The target was the archaeal large ribosomal subunit protein eL30. Its modelled binding site consisted mostly of loops, including an exposed hydrophobic stretch, together with part of a helix bearing both acidic and nonpolar side chains.

Target sequence: MDLNREIRQAVTTGKVILGPEKSLKSLKLGHAKSVILALNCSEAVRADIEHYAKLAGIPIHFYQGDSAELGLACGKPFLVSVMTVLDPGSSNILNIGGT

Starting minibinder, 85 residues: MLIARDREGRFFIRHEYDRPNNAFVVEVYEDEDDMIEGDDEKAIYFIVPYDDGIWRLRDSDGTLIAEGKTAREVYRALRRYLRQQ

A model of the two together, with the target as the first chain:
């Protein structure tokens, strides 16, 4: 799987939330299907995301790059430490980990 | 957060440490209230550090405008670029 390609496909054809505050809200509301974290995501944000993802029973994956690189993978010029997938669209983004 | 304006007062420049990402960033807005709110989707230019040690200036479409090894040189490039807009 080319993760960068699947990320872009999810952003363009699906429904994703970028940023920690909106991502936490989607986790609490039960709308999220998976979460991707950048390697340099702050410990405070990571702890909150892990807590609510565990409660919601959804997987967390670590992007093998920093938030600037994840931002670029999403087609955004700003930093993205948290990416939450609500709808994969035509992407295979929900198959991270070789399902 | 540090606030600045371009020389002609057309742009609002936000300097801040982005705590979720552990990074210093610069964002440019055309609306002062948007700059105060700090909504990334409303910013039109970004200076962001990368893991390769390079600072990059991009517009909202992701187009690379300038890059450099220090934030200072890229910020100077931003100020120069804004005068031309």
């Amino acid at each position: 799987m080319d993760l960068n390609r699947e990320i872009r496909q999810a952003v363009t054809t699906g429904k994703v939330i970028l940023g920690p505050e909106k991502s936490l809200k989607s986790l609490k509301l039960g709308h999220a299907k998976s979460v991707i974290l950048a390697l340099n995501c702050s410990e405070a944000v990571r702890a909150d995301i892990e807590h609510y993802a565990k409660l919601a029973g959804i997987p967390i994956h670590f992007y093998q790059g920093d938030s600037a690189e994840l931002g670029l993978a999403c087609g955004k010029p700003f930093l993205v430490s948290v990416m939450t997938v609500l709808d994969p669209g035509s992407s295979n983004i929900l198959n991270i980990g070789g399902t | 957060m540090l606030i600045a304006r371009d020389r002609e007062g057309r742009f609002f420049i936000r300097h801040e440490y982005d705590r979720p990402n552990n990074a210093f960033v610069v964002e440019v807005y055309e609306d002062e209230d948007d700059m105060i709110e700090g909504d990334d989707e409303k910013a039109i230019y970004f200076i962001v550090p990368y893991d390769d040690g390079i600072w990059r200036l991009r517009d909202s479409d992701g187009t690379l405008i300038a890059e450099g090894k220090t934030a200072r040189e890229v910020y100077r490039a931003l100020r120069r670029y804004l005068r031309q807009q």

All structures and outcomes described here are predictions, with no experimental measurements behind them.

In the starting model, binder Phe46 and Val48 lay against the target's hydrophobic loop of Pro77, Phe78 and Leu79, while binder Tyr50 met target Ala68 and Leu72 on the helix. Each round introduced a mutation into the template, meaning the best design up to that point, and was judged against it.

## Round 1: Asn21Glu

Asn21Glu was predicted to be severely damaging. The binder's loop asparagine had hydrogen-bonded to target Asn40, Ser67 and Ser81 and rested against Leu79, whereas the mutant could not be placed reliably. A longer, charged side chain may have fitted poorly among these neutral groups.

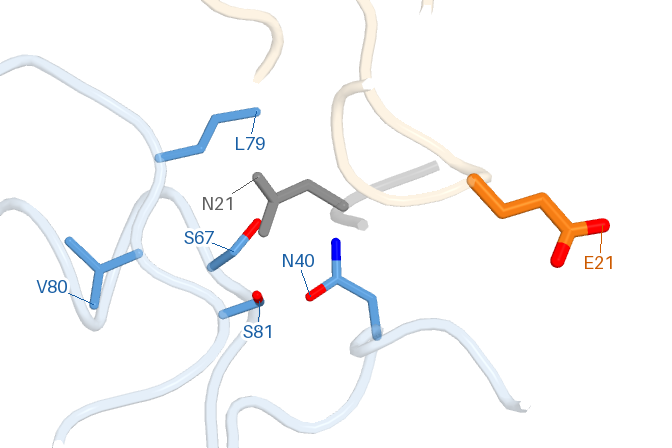
Asn21Glu overlaid on the template's pose, with the old side chain in gray, the new one in orange, and target Asn40, Ser67, Leu79 and Ser81 in blue. Each close-up shows one of several predicted models, with close polar atoms joined by dashes; the discussion ignores those that don't recur across predictions.

## Round 2: Asp40Glu

Predicted affinity was essentially unchanged by Asp40Glu, and the template was retained. Both acids lay against target Phe78 from a binder loop, so an extra methylene group apparently offered the aromatic ring little.

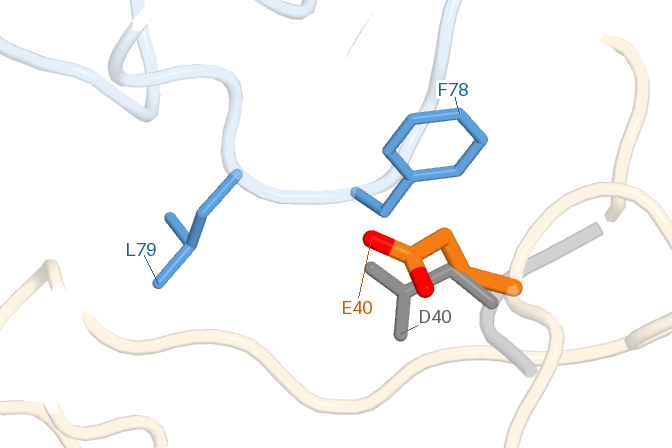
Asp40Glu beside target Phe78 and Leu79.

## Round 3: Arg58Trp

With Arg58Trp, predicted affinity decreased sharply. Arginine had reached from the binder's fifth strand to target Leu72, but no dependable binding mode emerged with tryptophan. Its rigid, bulky ring was perhaps harder to accommodate than a flexible chain, even beside a nonpolar partner.

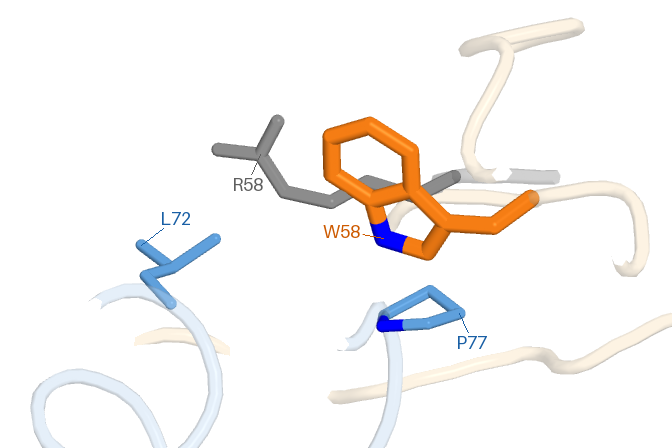
Arg58Trp with target Leu72 and Pro77.

## Round 4: Asp51Arg

Asp51Arg was predicted to be highly advantageous and entered the template. The binder's loop aspartate had sat close to the like charges of target Asp66 and Glu69. Arginine kept the backbone hydrogen bond and packing with Asp66, added contact with target Gly65 and formed a salt bridge to Glu69. Relief of repulsion, the new ion pair or both could have explained the gain.

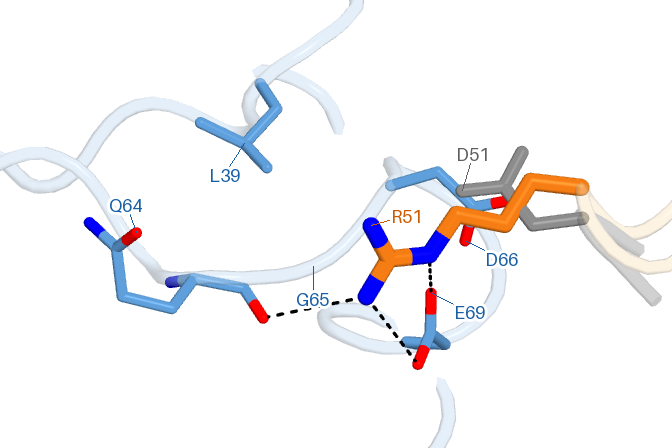
Asp51Arg near target Gly65, Asp66 and Glu69.

## Round 5: Phe46Gln

A large decrease in predicted affinity followed Phe46Gln. Phenylalanine, on the binder's fourth strand, had covered target Pro77 and Phe78, whereas glutamine reached only Phe78. Binder Glu41 also lost its salt bridge to target Lys76, and binder Tyr50 its contact with target Leu72, suggesting that the ring helped seat the wider interface.

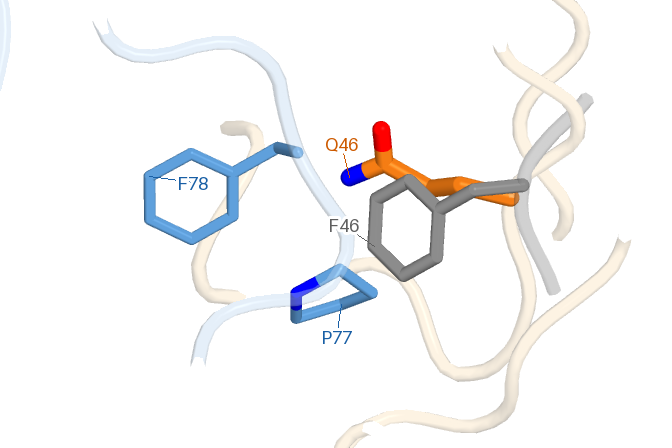
Phe46Gln facing target Pro77 and Phe78.

## Round 6: Asp40Pro

Predicted affinity increased with Asp40Pro, which was carried forward. This binder loop position contacted target Phe78 before and after, so no new partner accounted for the gain. Unlike aspartate or glutamate, proline offered a nonpolar ring and a restrained backbone, either of which may have helped.

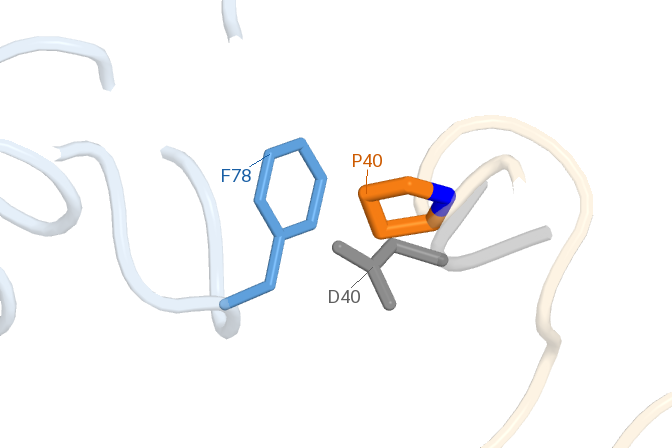
Asp40Pro next to target Phe78.

## Round 7: Asp18Lys

Asp18Lys greatly decreased predicted affinity. Aspartate on the binder's second strand had lain against target Leu79, and with lysine the binder's placement became uncertain. A long, positively charged side chain may have been unsuitable here, although the original contact alone did not explain so large an effect.

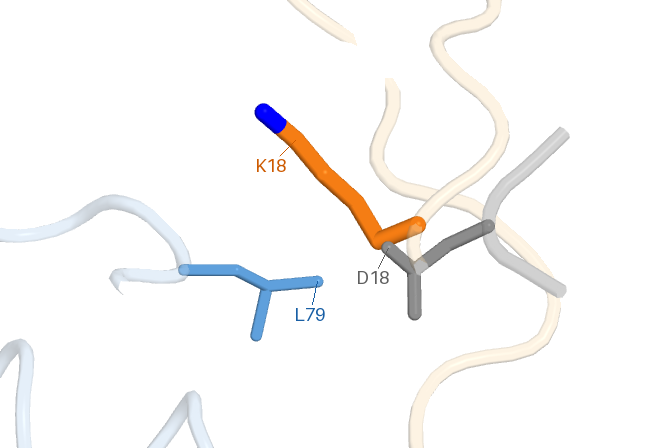
Asp18Lys superimposed on the template's pose, with target Leu79.

## Round 8: Phe46Lys

Phe46Lys was predicted to be strongly damaging. The mutation removed the binder ring that had covered target Pro77 and Phe78, and no well-defined complex resulted. Together with the glutamine variant, this suggested that the patch needed a hydrophobic partner and was poorly served by polar or charged ones.

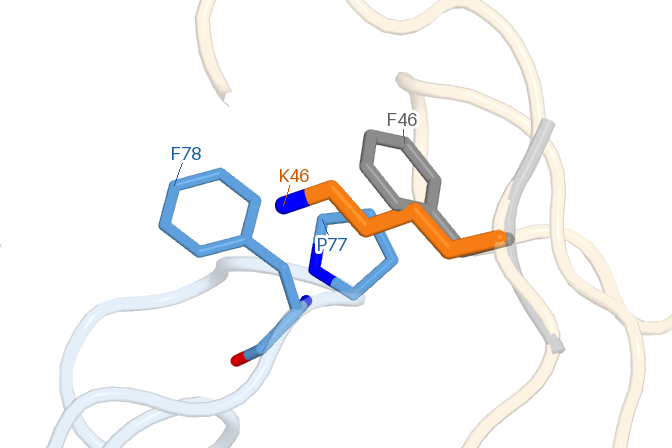
Phe46Lys overlaid on the template's pose, beside target Pro77 and Phe78.

## Round 9: Ser60Asn

Predicted affinity decreased with Ser60Asn. Either residue in this binder loop only grazed target Pro77. Elsewhere, binder Pro20 gained contact with target Val45 while binder Asp18 lost contact with target Leu79, hinting at a less favorable seating of the binder.

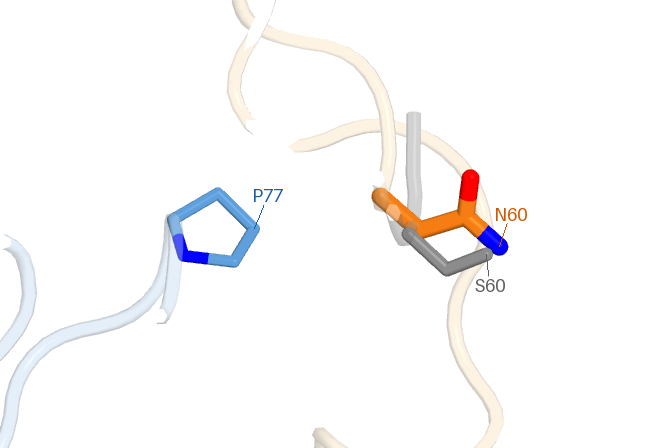
Ser60Asn near target Pro77.

## Round 10: Pro49Gln

For Pro49Gln, the predicted damage was severe. Proline and glutamine, on the binder's fourth strand, each made only marginal contact with target Ala68, so direct interactions did not explain the loss. Proline may instead have shaped the backbone between the binder's interface residues Val48 and Tyr50.

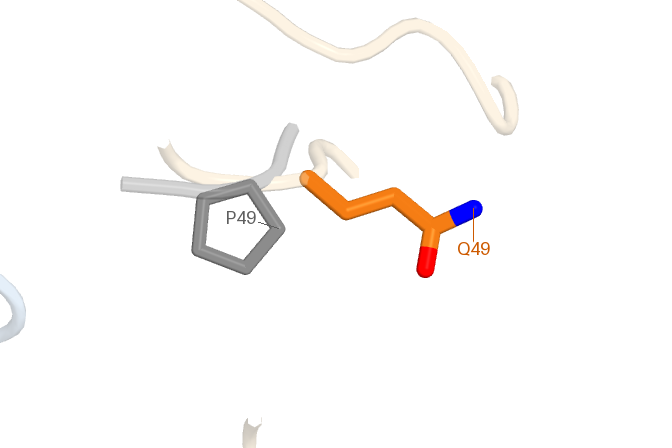
Pro49Gln, with no target residue near enough to be shown.

## Round 11: Val25Glu

Val25Glu was predicted to be damaging. Both side chains reached target Leu79 from the binder's third strand. Although contact persisted, placing a carboxylate beside leucine probably carried a desolvation cost, and valine's preference for strands may also have mattered.

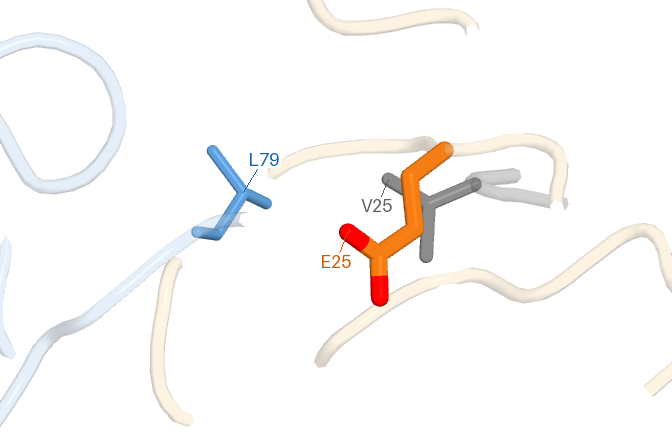
Val25Glu alongside target Leu79.

## Round 12: Pro49Met

Pro49Met caused a steep decrease in predicted affinity. Proline had brushed target Ala68, but methionine found no consistent partner. Binder Glu41 lost its salt bridge to target Lys76, and binder Tyr50 and Arg51 lost their packing against target Leu72 and Asp66, respectively. With polar and nonpolar replacements both faring badly, a structural role for proline seemed likely.

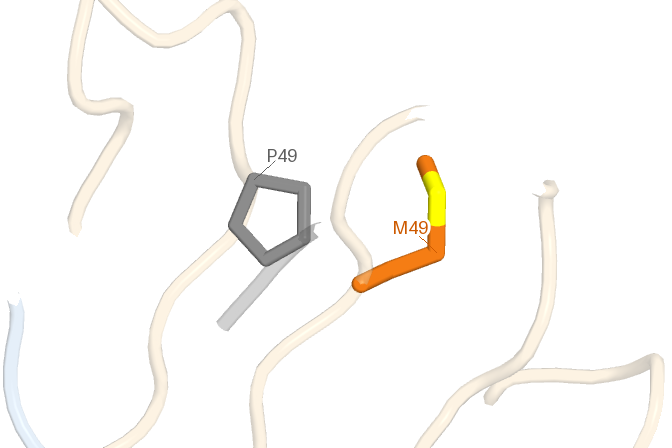
Pro49Met, with no target residue within drawing range.

## Round 13: Asn21Glu

On the updated template, Asn21Glu again decreased predicted affinity, though less severely. Here the binder's asparagine only skirted target Asn40, Ser67 and Leu79, while glutamate hydrogen-bonded to target Ser67 and Ser81 and lay against Leu79. These added interactions may not have repaid the cost of shielding a charge from water.

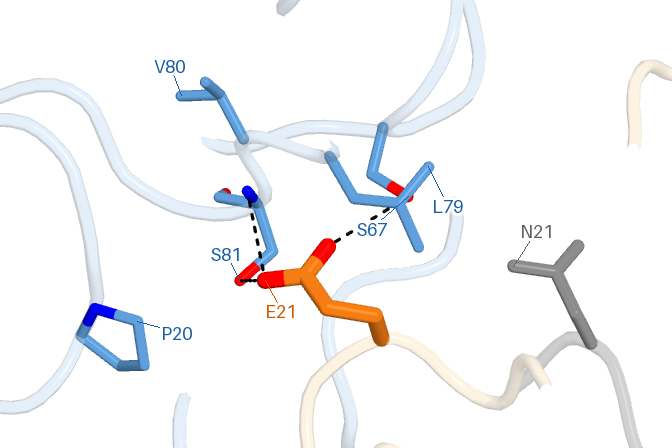
Asn21Glu with the template binder laid onto the mutant's pose, near target Ser67, Leu79 and Ser81.

## Round 14: Gly62Val

Gly62Val was predicted to be advantageous, and the mutant became the template. Glycine in this binder loop had scarcely reached target Pro77, whereas valine nestled against both Lys76 and Pro77. Its branched side chain plausibly extended nonpolar coverage over the proline ring and the aliphatic part of the lysine.

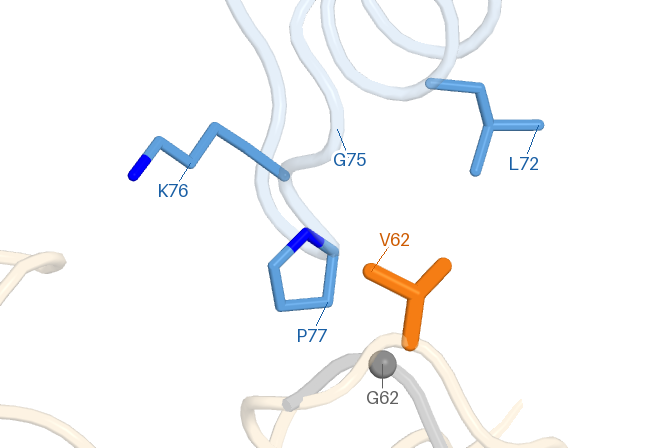
Gly62Val with target Leu72, Gly75, Lys76 and Pro77.

## Round 15: Arg58Asn

Arg58Asn was predicted to be tolerated, with no clear gain, and was not adopted. In this template the binder's arginine rested on target Pro77, which the shorter asparagine hardly touched. That contact thus appeared dispensable, and the earlier tryptophan result more likely reflected bulk or shape than loss of arginine.

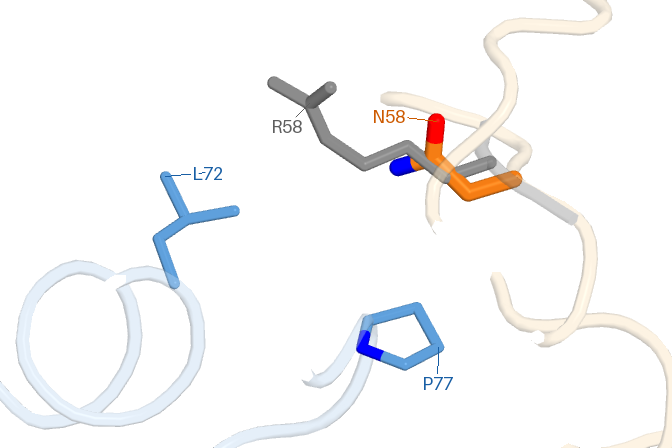
Arg58Asn beside target Leu72 and Pro77.

## Round 16: Arg51Gly

Arg51Gly left predicted affinity about level, so arginine stayed in the template. Glycine gave up the salt bridges to target Asp66 and Glu69 and kept only a glancing contact with Asp66. The earlier gain at this binder position therefore probably owed more to removing aspartate's negative charge than to ion pairing.

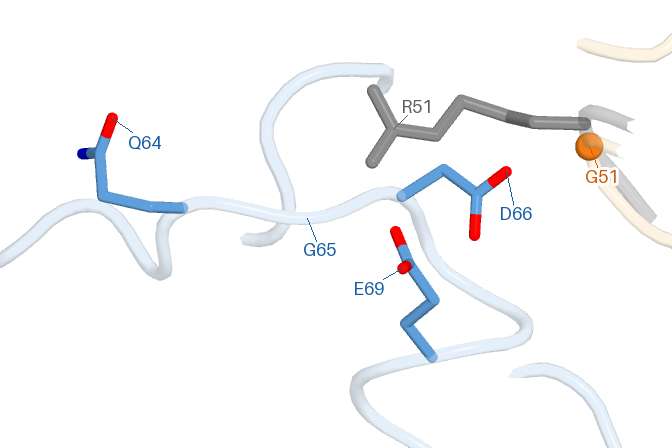
Arg51Gly near target Gly65, Asp66 and Glu69.

## Round 17: Asp18Gln

Asp18Gln was neutral for predicted affinity and was not carried forward. Glutamine preserved the contact with target Leu79, which binder Asn21 now also met, and binder Pro20 exchanged packing against target Asn40 for a backbone hydrogen bond. An acid thus seemed unnecessary at binder position 18, despite the poor result with lysine.

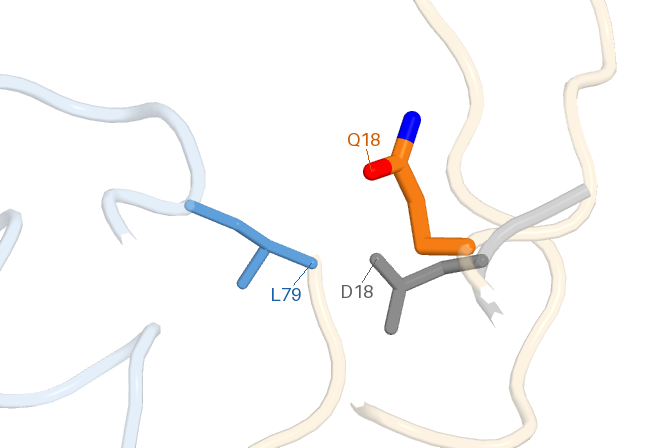
Asp18Gln next to target Leu79.

## Final design and target preferences

The best design carried Asp40Pro+Asp51Arg+Gly62Val. Its predicted affinity was far higher than that of the starting binder, and its interface was modelled with confidence.

Final sequence: MLIARDREGRFFIRHEYDRPNNAFVVEVYEDEDDMIEGDPEKAIYFIVPYRDGIWRLRDSDVTLIAEGKTAREVYRALRRYLRQQ

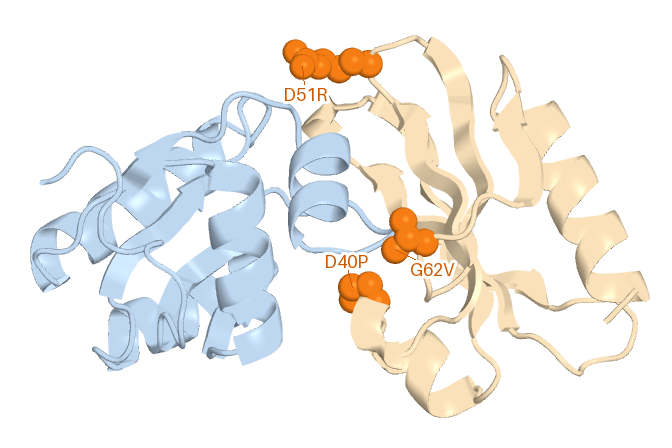
The final complex, with the target in pale blue, the binder in pale orange and the side chains of Asp40Pro+Asp51Arg+Gly62Val as orange spheres.

Overall, the predictions favored nonpolar coverage of the target loop from Lys76 to Leu79. On the binder, this meant an aromatic ring at position 46 over target Pro77 and Phe78, proline at 40 against Phe78, valine at 62 against Lys76 and Pro77, and valine at 25 against Leu79. Binder Val48 and Tyr50 added packing, and binder Asp39 and Glu41 formed salt bridges with target Lys22 and Lys76, respectively, although these positions were never mutated.

Near target Asp66 and Glu69, the predictions favored a nonacidic residue at binder position 51, where arginine and glycine performed alike. They also favored keeping binder Asn21, Pro49 and Ser60 despite their light contacts in later templates, while positions 18 and 58 accepted neutral amides. The binder substitutions to avoid, by these predictions, were glutamate at 21 or 25, lysine at 18, tryptophan at 58, and polar or charged replacements for Phe46.